Minibinder designs against tRNA pseudouridine synthase D

The target was tRNA pseudouridine synthase D from Enterobacteriaceae, an enzyme that converts uridine to pseudouridine in tRNA. The sequence used may cover only one domain.

Target sequence: MSAARSALFNQIVAERLKKADVNQVVDGDALQLAGRGSWFVATTEELAELQRRVNDKELMITAALPGSGEWGTQREALAFEQAAVAAETELQALLVREKVEAARRAMLPVSATIKLELVG

Starting binder, 68 residues: SNDDNRKRWLMTAFIDEKDEHGNVIEQYTMEAILTTKQVISFLSTLLESGNAKNPEETRQQLEDLESQ

This is the structural model for those sequences.
Amino acid sequence: MSAARSALFNQIVAERLKKADVNQVVDGDALQLAGRGSWFVATTEELAELQRRVNDKELMITAALPGSGEWGTQREALAFEQAAVAAETELQALLVREKVEAARRAMLPVSATIKLELVG
Amino acid sequence: SNDDNRKRWLMTAFIDEKDEHGNVIEQYTMEAILTTKQVISFLSTLLESGNAKNPEETRQQLEDLESQ
């Protein structure tokens, strides 16, 4: 997996963090079953129940590792992810050219240490 | 307070991806420029989920931010 996918993933997560709580389910999110690689698309009708399952740590909200093929999100979530990296045309073209398939990664880190620097 | 909307933080998360035996198989970073309120929300979620590698350190960071 390339640094290019990780850089694009980080941009998506950063924009998501600016918008809302990192744990808030959005229409069309790709929700990963905790401890598994499988995921499914959140529907508007189920958002309240899916939010409960995320809060209970049964499901993980994901962001794309961009690449070729379907990203997995739909509707609002897909539009958000695409907009977040729209300016990175060269990196996305490289991934498609190299036939790197799109994937999902949970946005909330599993084991993380945080560094903070005041910049403004 | 209005200070939360004026300050910007570079948040860097250093993440260990582990296998089923607890061995670190990948390390990576996540970076974002966030307001104080956004950082507080993220740290709170990280602690509540049990995903902070050093929970006491992260709790102290959260308390320091909340005291501003």

The site comprised a target helix running through Phe9 to Lys18, a terminal strand from Ser111 to Gly120, and the nearby Arg105 and loop residues Leu108 to Val110. The binder's first strand paired with that terminal strand, while its second strand and first helix covered the adjoining surface. All structures and outcomes here were computed by structure prediction, and none was measured in an assay.

1. The binder bearing leucine in place of Tyr28 was predicted to perform like the starting design. On the binder's second strand, the tyrosine had rested against target Arg105, whereas the leucine touched target Ser6. Trading one contact for another may have evened out. The starting design remained the current lead.

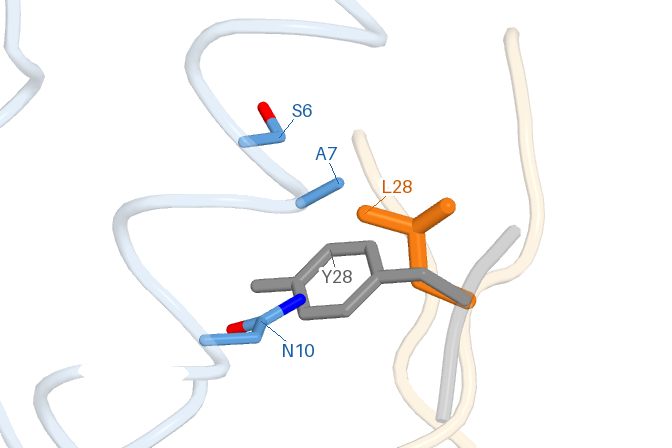
Leucine in place of Tyr28 near target Ser6, Ala7 and Asn10, with the old binder overlaid on the new pose, the old side chain gray, the new one orange and target residues blue. Dashes in these pictures mark polar contacts in a single prediction; the discussion ignores those that don't recur across predictions.

2. With isoleucine in place of Thr12, aspartate in place of Phe14 and tryptophan in place of Ile33, predicted binding got worse. Positions 12 and 14, on the first strand, kept their backbone hydrogen bonds to target Lys115 and Thr113, but aspartate lost the ring's packing against Lys115. Trp33 reached target Val119. Binder Lys7 left target Leu118 and came near the like-charged Lys18, and binder Arg8 lost its backbone bond to Gly120. No single mutation could be blamed, and none was kept.

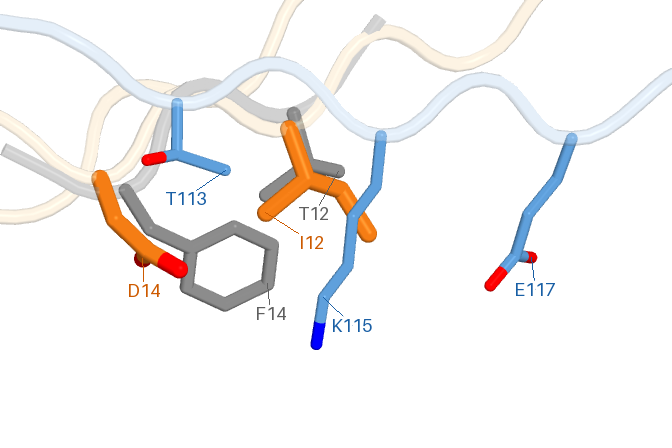
Aspartate in place of Phe14 and isoleucine in place of Thr12, with target Thr113, Lys115 and Glu117.

3. The model said leucine in place of Thr45 strengthened the interface. This first-helix position had touched target Val22 and now lay against Asn23 and Leu108. A longer, nonpolar side chain plausibly suited the hydrophobic Leu108 better than a small polar one. Elsewhere, binder Glu17 gained a salt bridge to target Arg105, and binder Phe42 left Val22. This design became the current lead.

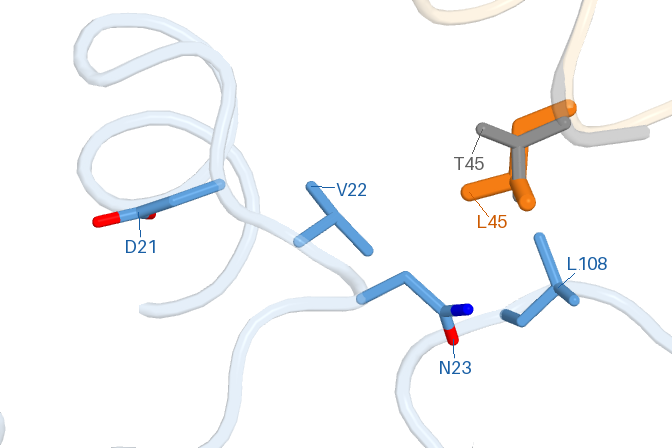
Leucine in place of Thr45, with target Asp21, Val22, Asn23 and Leu108.

4. The binder bearing glutamate in place of Asn51 underperformed the current lead in the prediction. In the loop after the first helix, the asparagine had touched target Pro109 and hydrogen-bonded to its backbone. Glutamate lost both contacts, although it kept those with Val110 and Ala112 and added bonds to the Ser111 backbone. An amide can donate a hydrogen bond to a backbone carbonyl and a carboxylate cannot, which probably mattered here. The mutation was dropped.

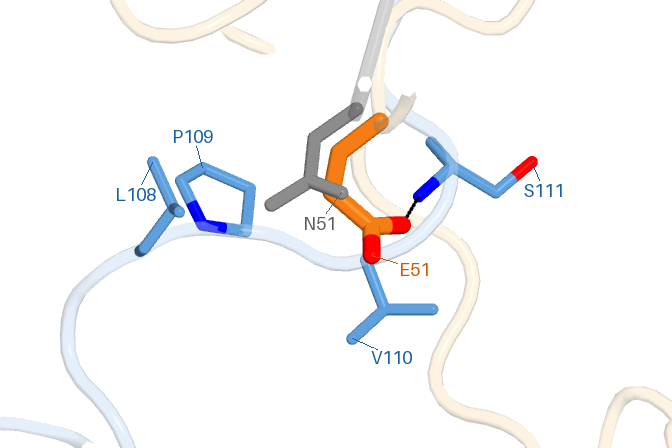
Glutamate in place of Asn51, with target Leu108, Pro109, Val110 and Ser111.

5. When it came to tyrosine in place of Phe42, computed binding declined. The phenylalanine, on the first helix, had sat against target Leu17 and Pro109. Tyrosine kept Leu17 but exchanged Pro109 for Leu108 and Ile114. These neighbors are all nonpolar, so the added hydroxyl may have been poorly accommodated and moved the ring off the proline. Phe42 stayed.

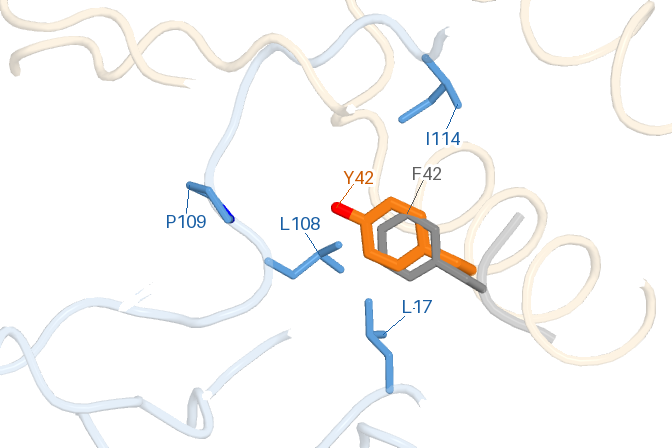
Tyrosine in place of Phe42, with target Leu17, Leu108, Pro109 and Ile114.

6. The model said glutamine in place of Phe14, isoleucine in place of Phe42 and leucine in place of Asn54 together weakened the interface greatly. Gln14 held its backbone bond to target Thr113 but lost the packing against Lys115, and Ile42 kept Leu17 but lost Pro109. Leu54 gained target Ile114, while its loop neighbor Lys53 lost packing against Ala112 and Thr113. Removing two aromatic rings was a plausible cause, though the effects could not be separated. All three mutations were discarded.

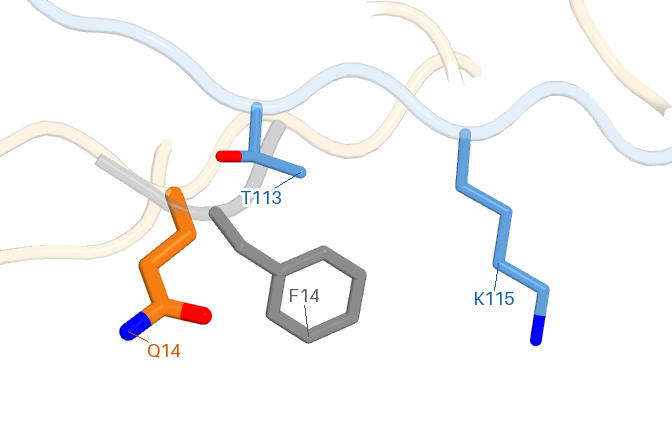
Glutamine in place of Phe14, with target Thr113 and Lys115.

7. The binder bearing lysine in place of Ile33 was predicted to fall short of the current lead. This second-strand isoleucine had only grazed target Lys18 and Val119, and the lysine made firmer contact with Val119. The contacts did not explain the loss. Lysine, like the tryptophan in design 2, lacks the beta-branching that favors a strand, which may have contributed. Ile33 was retained.

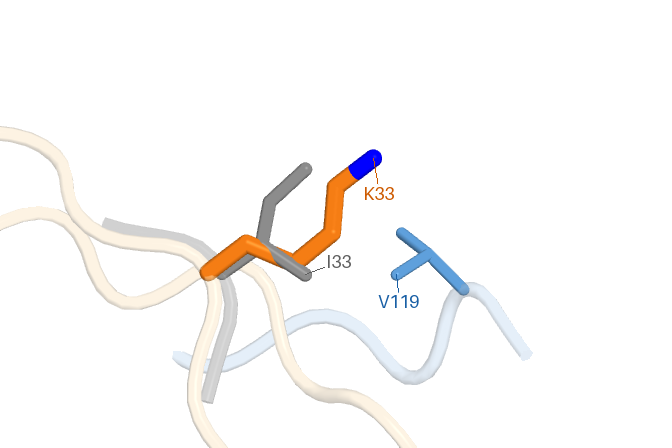
Lysine in place of Ile33, with target Val119.

8. With valine in place of Ile15, predicted binding improved. Both side chains touched target Pro109 from the first strand, so the visible differences lay elsewhere. Binder Met30 moved from target Asn10 to Phe9 and Pro109, and the backbone hydrogen bond to Asn10 passed from binder Thr29 to Glu31. The salt bridge from binder Glu17 disappeared. A side chain one carbon smaller may have let the second strand settle more favorably. This design became the current lead.

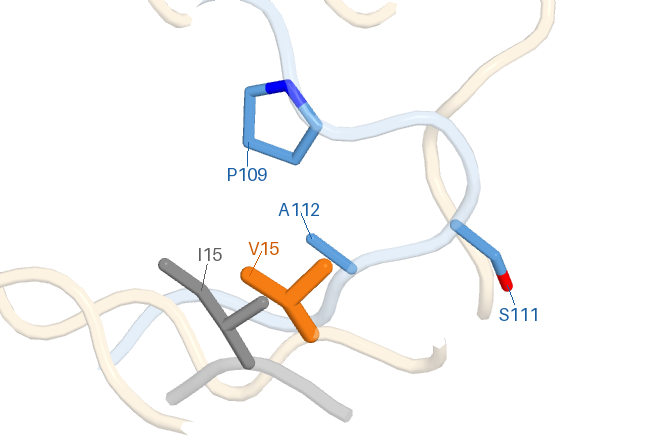
Valine in place of Ile15, with target Pro109, Ser111 and Ala112.

9. The model said glutamate in place of Asn51, now on the Val15 background, weakened the interface. Here the asparagine also hydrogen-bonded to target Lys57. Glutamate lost that bond along with both Pro109 contacts, and new bonds to the Ser111 backbone evidently did not compensate. Despite its negative charge, it formed no salt bridge with Lys57. The current lead was unchanged.

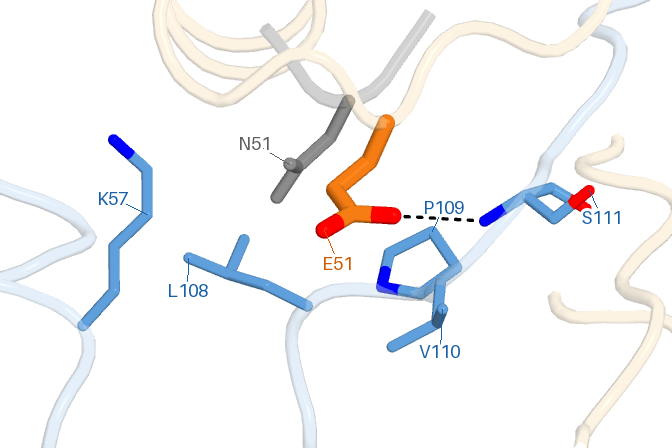
Glutamate in place of Asn51, with target Lys57, Leu108, Pro109, Val110 and Ser111.

10. The binder bearing lysine in place of Arg6, phenylalanine in place of Tyr28 and tyrosine in place of Leu65 was predicted to underperform the current lead by a wide margin. Each position kept its partner: 6 brushed target Gly120, 28 lay against Arg105, and 65, on the second helix, touched Leu116. Elsewhere some contacts were gained, but hydrogen bonds from binder Glu31 to target Asn10 and from Asn51 to Lys57 were lost. The direct contacts did not account for so large a drop, and the mutations were not kept.

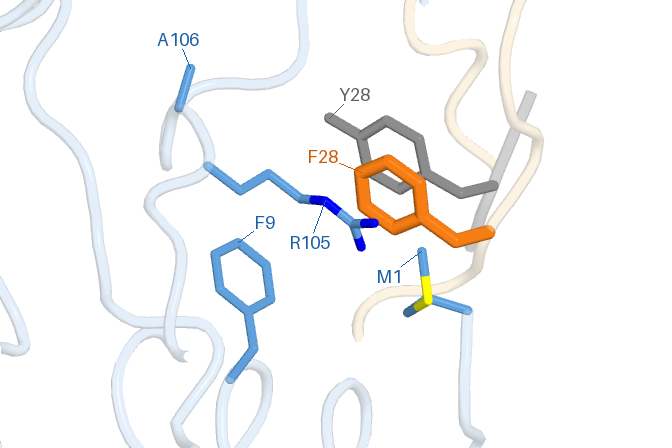
Phenylalanine in place of Tyr28, with target Met1, Phe9, Arg105 and Ala106.

11. When it came to glutamate in place of Arg8, computed binding stayed about where it was. This first-strand residue bonded to target Val119 and Gly120 through its backbone both before and after. Because those bonds need no particular side chain, even a charge reversal was apparently tolerated. The current lead kept Arg8.

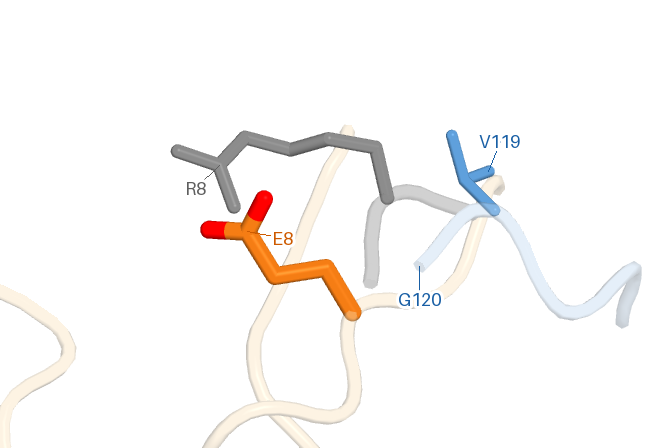
Glutamate in place of Arg8, with target Val119 and Gly120.

12. The model said serine in place of Arg6, tryptophan in place of Lys7 and asparagine in place of Met30 together strengthened the interface. Position 6 still only skimmed target Gly120. Trp7, in the loop before the first strand, covered Gly120 as well as the Leu118 that lysine had touched. Asn30 gave up methionine's packing against target Phe9, Val13 and Pro109, leaving only faint contacts. Binder Leu10 gained packing against target Glu117, and Phe42 against Ile114. A broad ring over the strand's end was an attractive explanation, but no design isolated it. All three mutations entered the current lead.

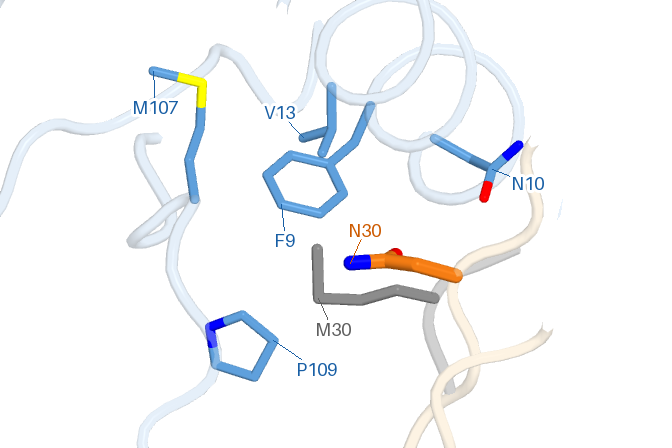
Asparagine in place of Met30, with target Phe9, Asn10, Val13, Met107 and Pro109.

13. The binder bearing glutamate in place of Asn51 fell far below this new lead in the prediction. The Lys57 bond and both Pro109 contacts were again lost. This time glutamate gained only a backbone-to-backbone bond with target Ser111, without the additional bond seen earlier, which may have deepened the loss. Asn51 stayed.

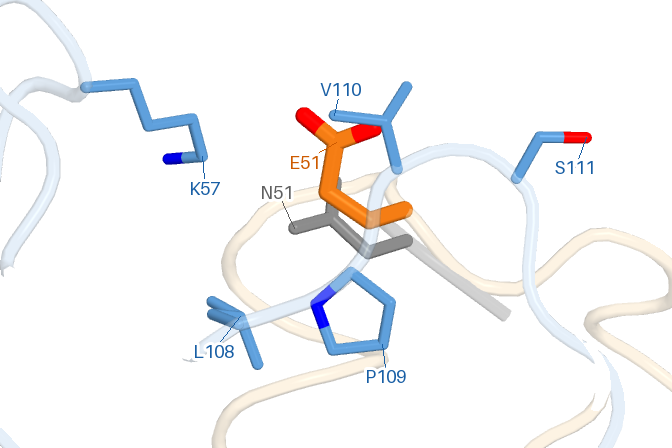
Glutamate in place of Asn51, with target Lys57 and Leu108 through Ser111.

14. With histidine in place of Gln38, predicted binding got much worse. From the first helix, glutamine had both touched target Lys18 and hydrogen-bonded to its backbone. Histidine kept only the packing. Its shorter, stiffer side chain probably could not position a donor as the flexible amide had. The mutation was dropped.

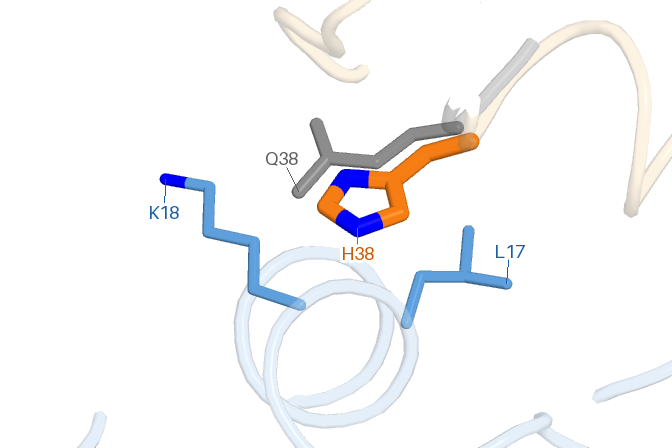
Histidine in place of Gln38, with target Leu17 and Lys18.

15. The model said alanine in place of Glu26 weakened the interface sharply. The glutamate, on the second strand, had formed a salt bridge with target Arg105, whereas alanine made no lasting contact with the target. With no other contact changes, the missing charge pair was the likely cause. Glu26 was retained.

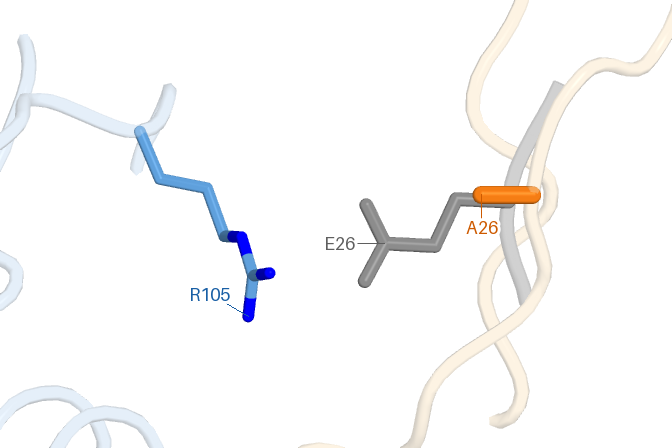
Alanine in place of Glu26, with target Arg105.

16. The binder bearing arginine in place of Ser6, methionine in place of Asn30 and glutamate in place of Asn51 was predicted to do far worse than the current lead. Arg6 stayed at the fringe near target Gly120, and Met30 recovered its packing against Phe9, Val13 and Pro109. Glu51 once more lost Lys57 and Pro109. Since that mutation alone had caused a large drop in design 13, this result said little about the two reversions. None of the three was kept.

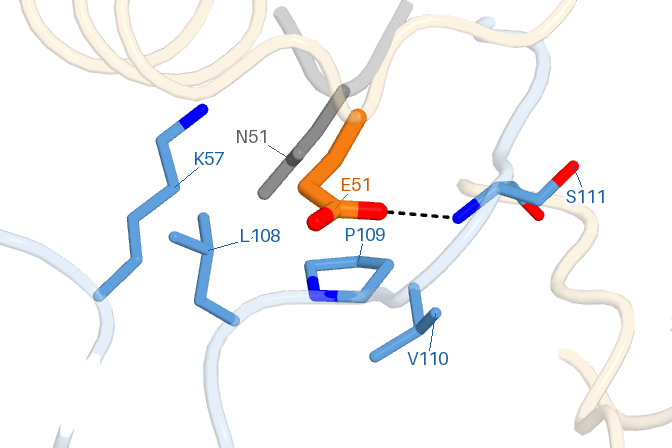
Glutamate in place of Asn51, with target Lys57 and the stretch from Leu108 to Ser111.

17. When it came to phenylalanine in place of Leu65, computed binding dropped steeply. The leucine had made only slight contact with target Leu116 in this lead. Phenylalanine pressed against it more fully, but binder Leu10 lost its packing against target Glu117. A bulky ring may have crowded the paired strands, which would also fit the result with Tyr65 in design 10. Leu65 stayed.

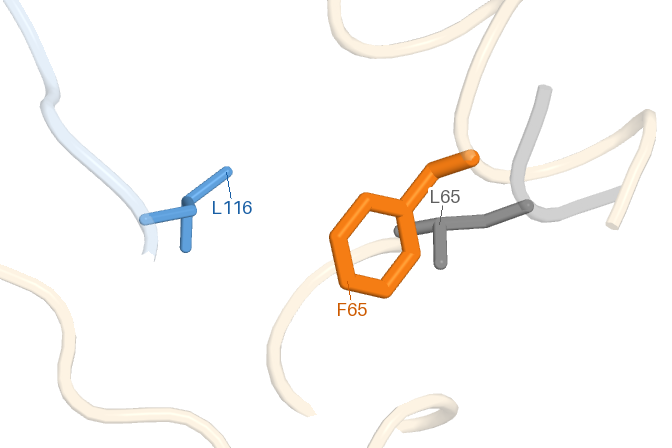
Phenylalanine in place of Leu65, with target Leu116.

The best binder overall was design 12, carrying Ser6, Trp7, Val15, Asn30 and Leu45. It was predicted to bind far better than the starting design, with a confidently modelled interface.

Final sequence: SNDDNSWRWLMTAFVDEKDEHGNVIEQYTNEAILTTKQVISFLSLLLESGNAKNPEETRQQLEDLESQ

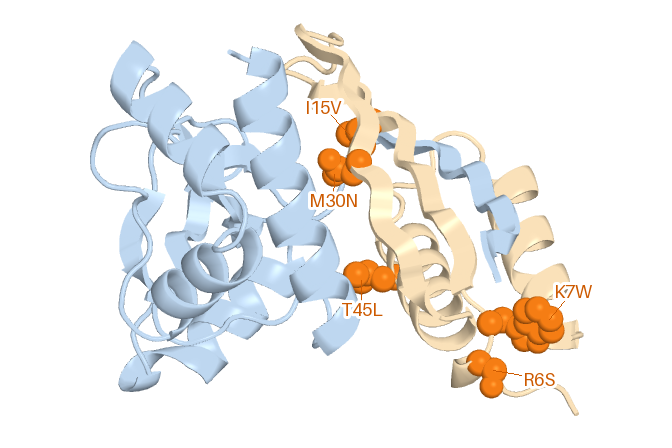
The final complex, with the target pale blue, the binder pale orange and the side chains that differ from the start as orange spheres.

The predictions favored a binder that paired its backbone with the target's terminal strand through positions 8, 10, 12, 14 and 16, with nonpolar side chains alongside. These included binder Phe42 against target Leu17, Pro109 and Ile114, Leu45 against Leu108, and the compact Val15 against Pro109. Trp7 over target Leu118 and Phe14 against Lys115 also looked useful, though neither was tested alone.

Three polar binder residues appeared especially important: the acidic Glu26 for target Arg105, the amide of Gln38 for the Lys18 backbone, and the short amide of Asn51 for the Pro109 backbone and Lys57. Position 8 tolerated glutamate and position 28 tolerated leucine. The predictions argued against glutamate at 51, histidine at 38, alanine at 26, tyrosine at 42, lysine at 33 and an aromatic ring at 65, even where the replacement made new contacts.